User: The target is the double-stranded DNA deaminase immunity protein from Burkholderia cenocepacia, and the binder is an antibody Fv.

Target sequence: MYADDFDGEIEIDEVDSLVEFLSRRPAFDANNFVLTFEESGFPQLNIFAKNDIAVVYYMDIGENFVSKGNSASGGTEKFYENKLGGEVDLSKDCVVSKEQMIEAAKQFFATKQRPEQLTWSEL

Starting design: VH: QITLKESGPTLVKPTQTLTLTCTVSGFPLMLALMNWIRQPPGKALEWLGVIFVFISTRYNAAFMSRLTITKDNSKNQVVLTMNNMDPVDTATYYCAREVRLLRVSKFDYWGQGTLVTVSS VL: DIQMTQSPSSLSASVGDRVTITCKASQDIYSKLAWYQQKPGKAPKLLIYDASTRATGVPDRFSGSGYGTDFTFTISSLQPEDIATYFCQQLYDYPTTFGQGTKLEIK

This is the structural model for those sequences.
């Protein structure tokens, strides 16, 4: 599986390496991960992580989803698209835990399909 | 068929605000990095800025005080706004798609360009 | 910012000639360099990316090489339709920057 973060791209071939990779926070206590099996880059998981929270996107041509968290209050949480900044304000309604993000990534790694361990909103 | 098209051509007076719209088709705008570049007559290309997949932006420091890039994924539109135009800003303006995969970046599709003239 | 210095600024050659254009980066950009063709009044057309990879539909006579700071673009056998200005671009860091261009003419 191809995987990219703030520090670059690696190829991941086992789940323990995936979990270790997803724990990296190179800048702003944050990261942005792109996980894909395809050289085209799609379908992918695109993951914003900061501290112990995350927002997870499943993205394919014509088929895009974002994680649905437990919050109903609205408002935004700040994330970062790259190690030089690239600030992104994402809805708190989309925020899930780091643990939920890791389990979704493991399911994507195993199945190559949209993870069922998250609740999703269609975009 | 991937296409990018800038609005215009545009004539503006000094101090006025330029607004350019890049309309795209043949790919989902949500999945792309979109750049604005200009070329003054007979001069080198000059990068203005980029809007990332998730609407974060990066601007050339020379323009960042007067430059805003936004996008509307539902309309397939990227909008450049540039305040306080000056005759030296006269150029052809391009939007371009940036694709990044496996650490490889390329500007693979460009709009035809639009002439912006700034004169009294 | 990363400066791209392109040589020569202009070049005159005959059909069938081998043409070589160089770009030098002010710092290490690894392989993160593209080459473009721009005809008068037209947008740049991507020819080469990642220093040496041809874009889709680009003829084999166009090639690129280099790594680090020194990069070379070559047309192996010049054709009449290759009259244009050629630019390099570094895509290693923002702001992405362009060479000043090489105007290519036929003798």
């Amino acid at each position: 599986m191809y995987a990219d973060d703030f520090d670059g791209e690696i190829e991941i071939d086992e789940v323990d390496s995936l979990v270790e990779f997803l724990s990296r926070r190179p800048a702003f206590d944050a990261n942005n991960f792109v996980l894909t099996f395809e050289e085209s880059g799609f379908p992918q998981l695109n993951i914003f992580a900061k501290n112990d929270i995350a927002v997870v996107y499943y993205m394919d041509i014509g088929e895009n989803f974002v994680s649905k968290g437990n919050s109903a209050s609205g408002g935004t949480e700040k994330f970062y698209e790259n190690k030089l900044g690239g600030e992104v304000d994402l809805s708190k309604d989309c925020v899930v835990s780091k643990e939920q993000m890791i389990e979704a990534a493991k399911q994507f790694f195993a199945t190559k399909q949209r993870p069922e361990q998250l609740t999703w909103s269609e975009l | 068929q991937i296409t990018l098209k800038e609005s215009g051509p545009t004539l503006v007076k000094p101090t006025q605000t330029l607004t350019l719209t890049c309309t795209v088709s043949g790919f989902p705008l949500m999945l792309a990095l979109m750049n604005w570049i200009r070329q003054p007559p007979g001069k080198a290309l000059e990068w203005l800025g980029v809007i990332f997949v998730f609407i974060s932006t990066r601007y050339n420091a020379a323009f960042m005080s007067r430059l805003t890039i936004t996008k509307d994924n539902s309309k397939n539109q990227v909008v450049l706004t540039m305040n306080n135009m000056d005759p030296v800003d006269t150029a052809t303006y391009y939007c371009a798609r940036e694709v990044r995969l496996l650490r490889v970046s390329k500007f693979d599709y460009w709009g035809q360009g639009t002439l912006v003239t700034v004169s009294s | 910012d990363i400066q791209m210095t392109q040589s020569p600024s202009s070049l005159s050659a005959s059909v069938g000639d081998r043409v070589t254009i160089t770009c030098k980066a002010s710092q290490d950009i690894y392989s993160k360099l593209a080459w473009y063709q721009q005809k008068p009044g037209k947008a740049p057309k991507l020819l080469i990316y990642d220093a040496s990879t041809r874009a889709t539909g680009v003829p084999d006579r166009f090639s690129g090489s280099g790594y680090g700071t020194d990069f070379t673009f070559t047309i192996s056998s010049l054709q009449p339709e290759d009259i244009a200005t050629y630019f390099c671009q570094q895509l290693y860091d923002y702001p992405t920057t362009f060479g000043q261009g090489t105007k290519l003419e036929i003798k």

How does this design sit on the target?

Advisor: It has no reliably predicted pose. All structures and binding outcomes here come from computed models of the complex, not from measurements. Antibody residues are labelled heavy or light and numbered sequentially along each chain. Each variant is compared with the parent sequence, meaning the best design so far.

User: What happens with S to T at heavy position 56 and R to Y at heavy position 58?

Advisor: Predicted affinity stays about the same. Neither design settles into a dependable pose, so there are no contacts to compare. The starting design remains the parent sequence.

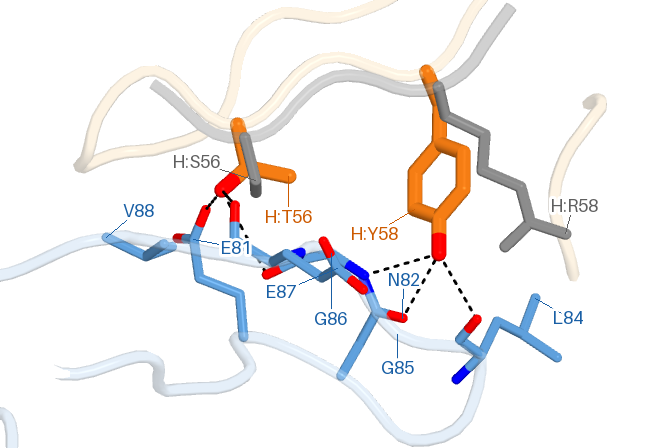
Heavy S to T at 56 and R to Y at 58, with old side chains gray, new ones orange and target residues, including E81, N82 and L84, blue. These views use one predicted model apiece and draw its polar contacts as dashes; the text follows the consensus of the predictions, so the two can differ.

User: And R to Y at heavy position 58 with R to N at heavy position 100?

Advisor: Predicted affinity increases greatly, and a well-defined pose appears. Heavy Y58, in CDR-H2, lies against target L84, a natural pairing of a ring with a hydrophobic loop residue. Heavy N100, in CDR-H3, has no consistent target contact. The mutations come together, so neither gets sole credit. Both carry forward.

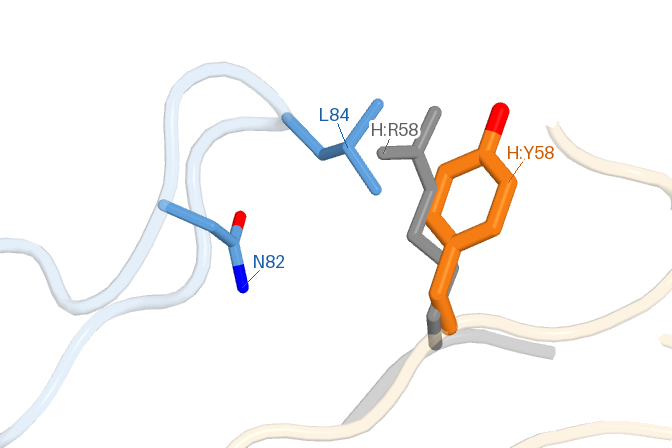
Heavy R to Y at 58, with target N82 and L84.

User: What about S to T at heavy position 56 with S to N at light position 31?

Advisor: The pair is predicted to be very harmful, and the parent sequence stays. Heavy S56 hydrogen-bonds to target E81 and rests against target G86, while light S31 has no regular partner. The variant cannot be placed with confidence. That makes the heavy mutation the likelier cause, though this pair cannot establish it.

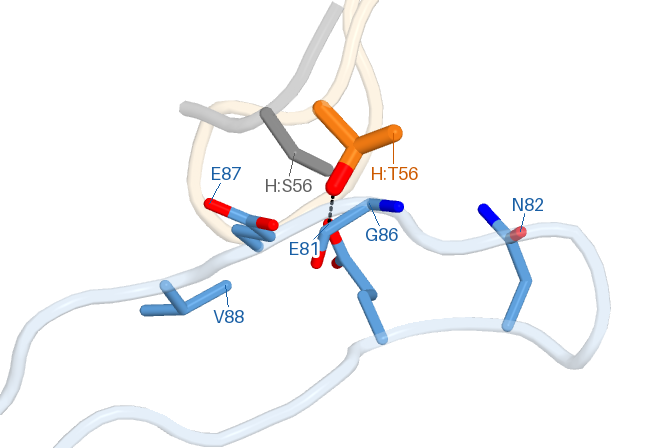
Heavy S to T at 56, with target E81, N82 and G86.

User: What does A to Y at heavy position 32 do?

Advisor: It increases predicted affinity and is kept. The alanine in CDR-H1 makes no lasting contact, whereas the tyrosine reaches target F42. Heavy P28 also gains contact with target I61. The larger aromatic side chain probably helps cover this hydrophobic part of the target.

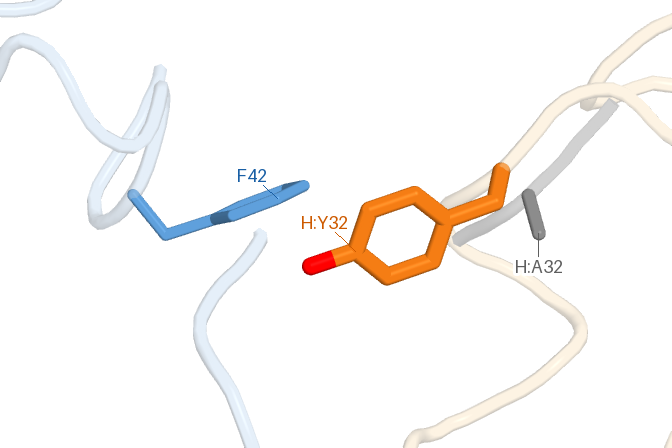
Heavy A to Y at 32, with target F42.

User: How about S to R at heavy position 56?

Advisor: Predicted affinity decreases sharply, so serine stays. In the parent sequence it sits against target G86, hydrogen-bonds to target E81 and N82, and shares a backbone hydrogen bond with that same glutamate. Arginine leaves no trustworthy pose. Its charge might seem to suit a glutamate, but it is probably too long for this close fit.

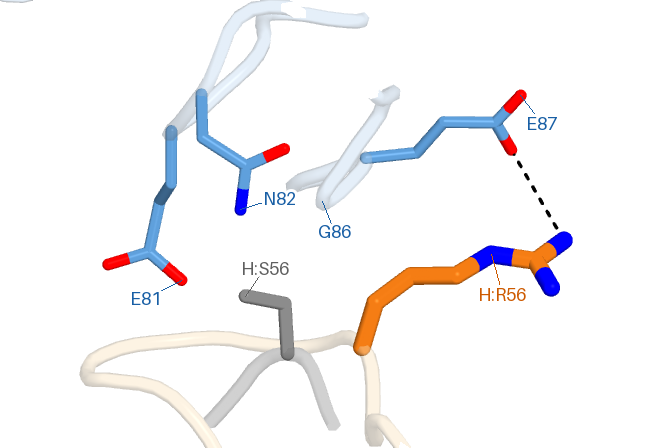
Heavy S to R at 56, with target E81, N82, G86 and E87.

User: And R to Y at heavy position 103?

Advisor: This mutation is predicted to be helpful and joins the parent sequence. Arginine touches target E9 and shares a backbone hydrogen bond with it. Tyrosine gives up that bond but lies against target Y2 and E9 and hydrogen-bonds to target E11, suggesting that a ring with a polar tip suits these strands.

Its neighbors adjust too. Heavy N100 gains a hydrogen bond to target Q44, heavy L102 gains a backbone bond to target D4, and heavy L101 trades target V34 and G41 for Y2. Heavy M30 loses contact with target N64.

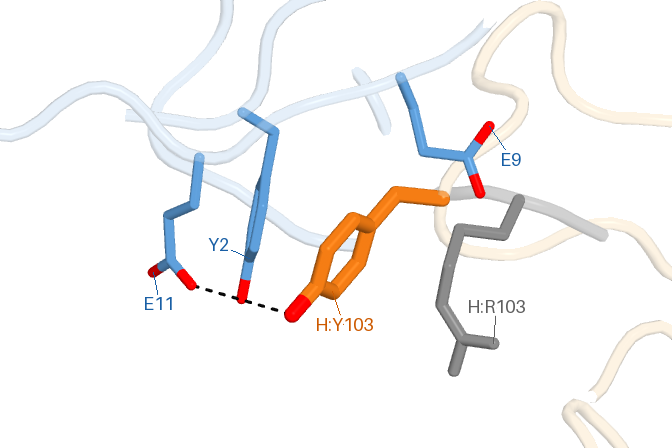
Heavy R to Y at 103, with target Y2, E9 and E11.

User: What about S to T at heavy position 56 by itself?

Advisor: A large decrease in predicted affinity follows, and the mutation is dropped. Serine's hydrogen bonds to target E81 and N82 give way to an uncertain pose. Threonine keeps the hydroxyl, so its extra methyl may crowd the target loop near G86. Together with the arginine result, this suggests there is little spare room.

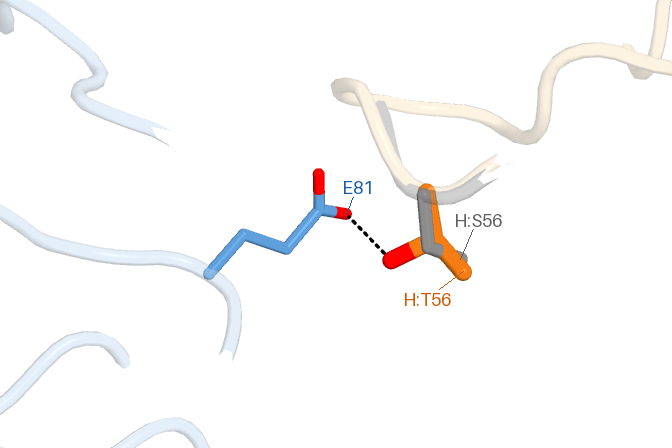
Heavy S to T at 56, with target E81 and the old binder laid onto the new pose.

User: How does F to Y at heavy position 52 fare?

Advisor: It is predicted to be very harmful and is not kept. Heavy F52 leans on target E81 and N82, while the tyrosine variant finds no convincing placement. The added hydroxyl may not fit against that loop, but there are no new contacts to confirm this.

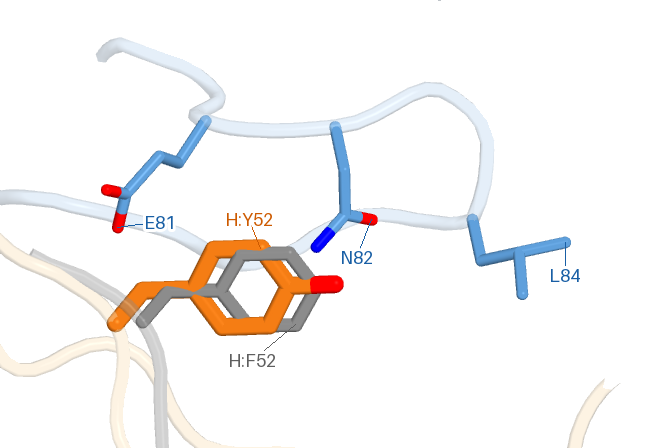
Heavy F to Y at 52, with target E81, N82 and L84.

User: And F to K at heavy position 54?

Advisor: Predicted affinity decreases steeply, so phenylalanine remains. Heavy F54 nestles among target N46, F48, Y57, M59, E81 and V88, with a backbone hydrogen bond to the glutamate. With lysine the pose is unresolved. A flexible, charged side chain is probably a poor substitute for a ring in this largely hydrophobic pocket.

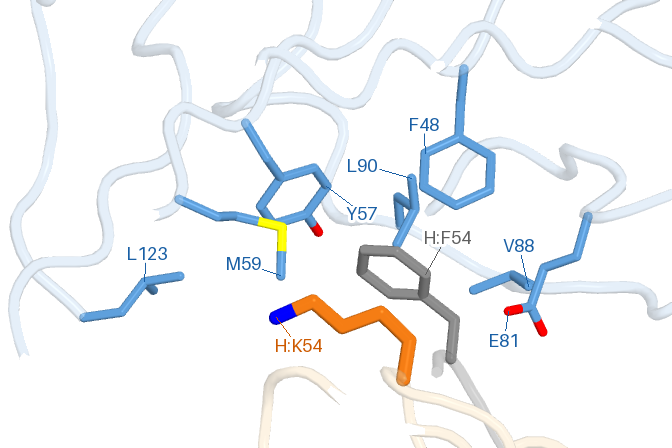
Heavy F to K at 54, with target F48, Y57, M59, E81 and V88.

User: What about F to W at heavy position 54?

Advisor: This is also predicted to be very harmful, and the parent sequence stands. Where phenylalanine fits among target F48, Y57 and M59, tryptophan yields no reliable complex. Being aromatic is apparently not enough, and the double ring may be too large.

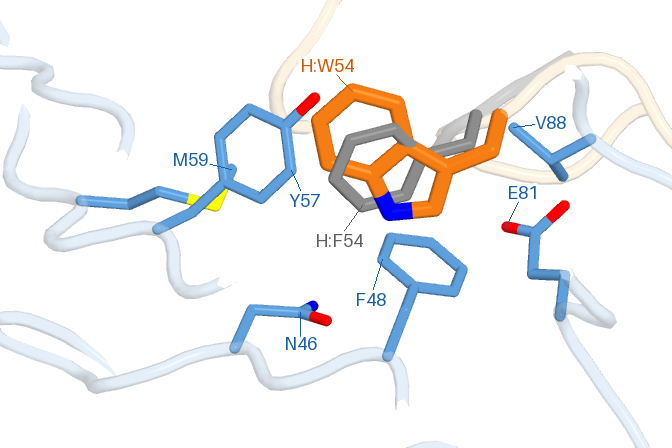
Heavy F to W at 54, with target N46, F48, Y57, M59, E81 and V88.

User: What happens with L to P at heavy position 101 and Y to R at heavy position 103?

Advisor: Together they greatly decrease predicted affinity, and neither is kept. Heavy L101 contacts target Y2, T36 and E39, but proline meets only target D4. Heavy R103 retains target Y2 while losing E9 and E11. The hydrogen bonds from heavy N100 and L102 disappear, as does the heavy P28 contact, although heavy L102 picks up target V34, T36 and G41. Proline may distort CDR-H3, but its effect cannot be separated from the loss of tyrosine.

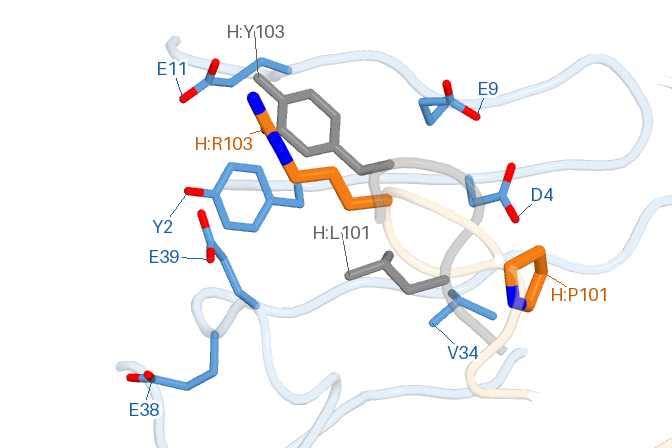
Heavy L to P at 101 and Y to R at 103, with target Y2, D4, E9, E11 and E39.

User: And N to G at heavy position 100 with Y to R at heavy position 103?

Advisor: The combination is predicted to be strongly harmful, leaving the parent sequence unchanged. Glycine loses the hydrogen bond to target Q44 and only grazes target E9. Heavy R103 touches target Y2, shares a backbone bond with target E9 and forms a salt bridge with target E11. Meanwhile, heavy L101 shifts from target Y2 and T36 to V34, G41 and F42, and heavy L102 loses its backbone bond to target D4. The salt bridge apparently cannot offset this rearrangement, to which either mutation may contribute.

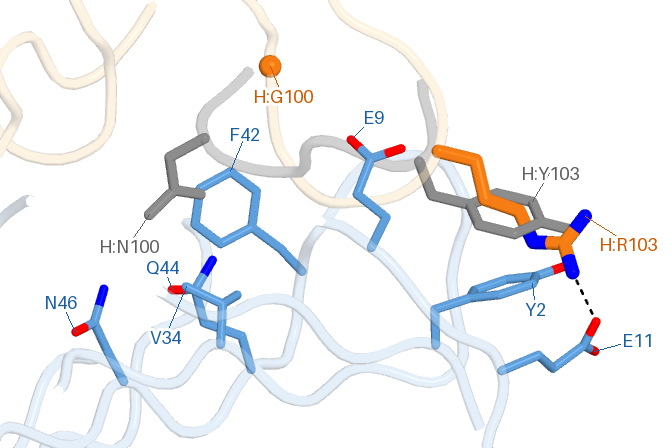
Heavy N to G at 100 and Y to R at 103, with target Y2, E9, E11 and Q44.

User: How about F to I at heavy position 52 with F to Y at heavy position 54?

Advisor: Predicted affinity decreases greatly, so both phenylalanines stay. Their contacts with the target's E81 loop and hydrophobic pocket give way to an ill-defined pose. Isoleucine lacks a flat ring, and tyrosine could bury a hydroxyl unfavorably. Either or both may be responsible.

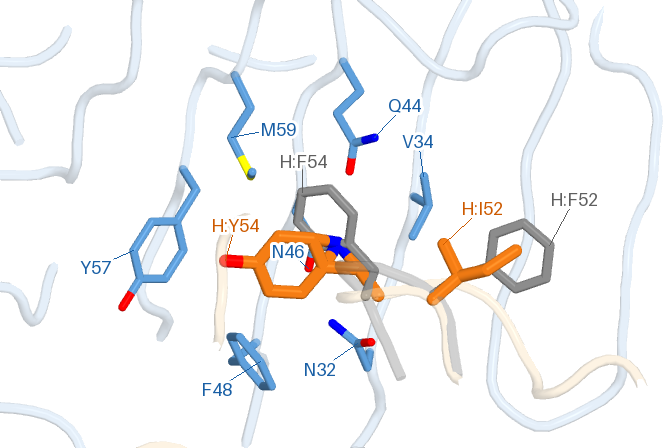
Heavy F to I at 52 and F to Y at 54, with target N46, F48, Y57 and M59 and the old binder laid onto the new pose.

User: What does Y to Q at heavy position 103 do?

Advisor: It is predicted to be harmful, and tyrosine is retained. Glutamine still touches target Y2 and E9 and adds a backbone bond with the latter, but the hydrogen bond to target E11 is gone. Like arginine, it is flexible and may offer a less suitable packing surface than the ring.

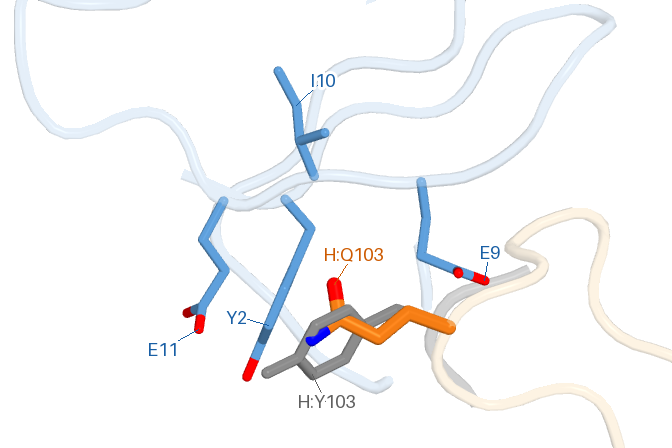
Heavy Y to Q at 103, with target Y2, E9 and E11.

User: And I to G at heavy position 55?

Advisor: Predicted affinity increases slightly, and the mutation carries forward. Both residues merely brush target E81, so the contacts do not explain the gain. Glycine might ease the turn between heavy F54 and S56.

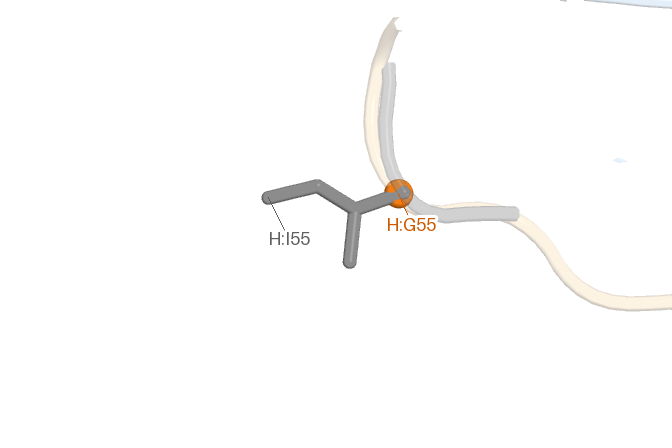
Heavy I to G at 55, with no target residue close enough to draw.

User: What about L to I at heavy position 31?

Advisor: The swap is predicted to be very harmful, so leucine stays. Heavy L31 contacts target F42, M59 and I61, whereas isoleucine keeps only the first. Heavy Y32 also loses target F42, heavy N100 loses its bond to target Q44, and heavy L101 leaves target Y2, though heavy L102 gains contacts. Branching closer to the backbone probably spoils the fit and shifts the neighboring loops.

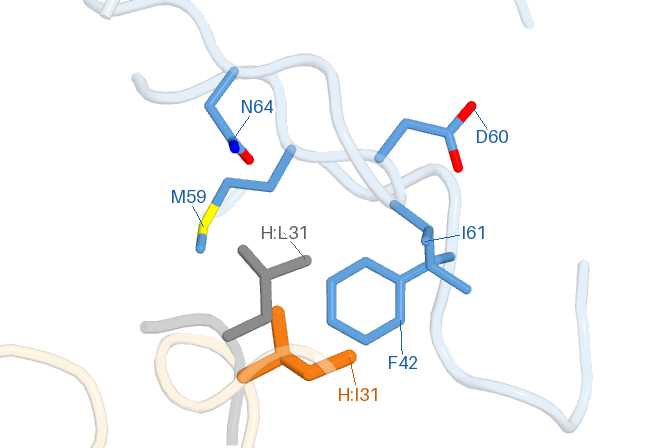
Heavy L to I at 31, with target F42, M59 and I61.

User: How does V to R at heavy position 104 fare?

Advisor: It is predicted to be harmless but brings no clear gain, so the parent sequence keeps valine. Both side chains lie against target E39, and arginine adds a salt bridge to it. Nearby, heavy L101 trades target Y2 for D4 and V34, heavy Y103 gains a backbone bond to target D4, and heavy L102 loses packing against target D4 and G8. These changes may roughly cancel.

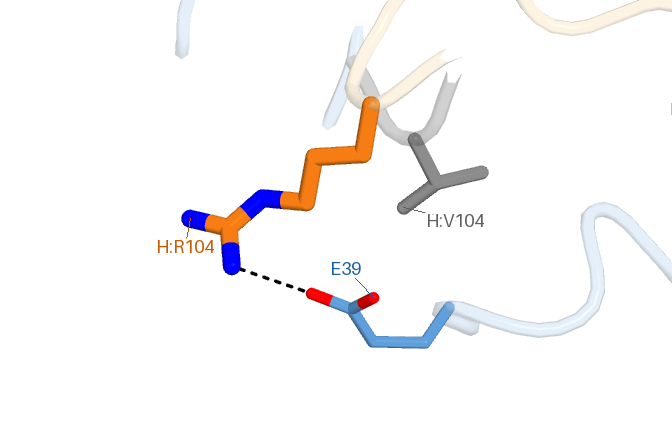
Heavy V to R at 104, with target E39.

User: Which design is best overall, and what does this target want from a binder?

Advisor: The best design carries the heavy mutations A to Y at 32, I to G at 55, R to Y at 58, R to N at 100 and R to Y at 103. Its predicted affinity is far higher than the starting design's, and its interface is confidently modeled.

Final design: VH: QITLKESGPTLVKPTQTLTLTCTVSGFPLMLYLMNWIRQPPGKALEWLGVIFVFGSTYYNAAFMSRLTITKDNSKNQVVLTMNNMDPVDTATYYCAREVNLLYVSKFDYWGQGTLVTVSS VL: DIQMTQSPSSLSASVGDRVTITCKASQDIYSKLAWYQQKPGKAPKLLIYDASTRATGVPDRFSGSGYGTDFTFTISSLQPEDIATYFCQQLYDYPTTFGQGTKLEIK

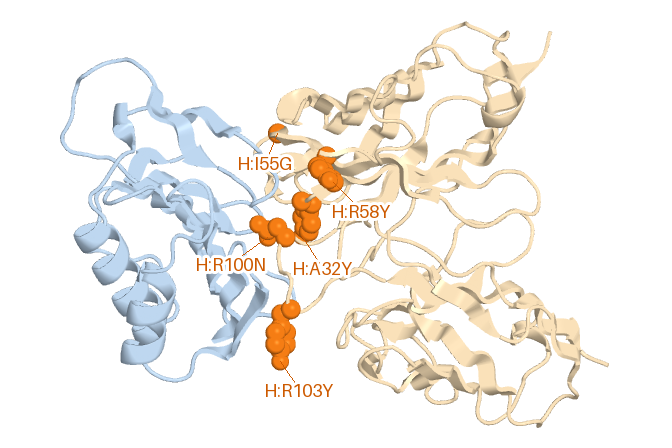
The whole final complex, with the target pale blue, the binder pale orange and side chains that differ from the start as orange spheres.

The predictions favor closely fitted heavy loops. In CDR-H2, that means phenylalanine at 54 for the pocket on the target's strands, with phenylalanine at 52 and a small serine at 56 against target E81 and N82. Glycine is slightly preferred at heavy 55, and heavy Y58 joins light Y94 against target L84. In CDR-H1, leucine at 31 and tyrosine at 32 suit the hydrophobic patch around target F42.

In CDR-H3, tyrosine is favored at 103 beside target Y2 and E9, although its bond to target E11 is absent from the final model. Heavy N100 hydrogen-bonds to target Q44, and heavy L101 and L102 supply packing, but their individual contributions are not isolated. Light K32 forms a salt bridge with target E9 and light Y49 hydrogen-bonds to target E39, both untested by mutation.

The predictions argue against extra bulk at heavy 56, lysine or tryptophan at heavy 54, tyrosine at heavy 52 and isoleucine at heavy 31. Although the target is acidic, no variant that adds positive charge improves predicted affinity. Side-chain shape appears to matter more, and even conservative mutations can be costly.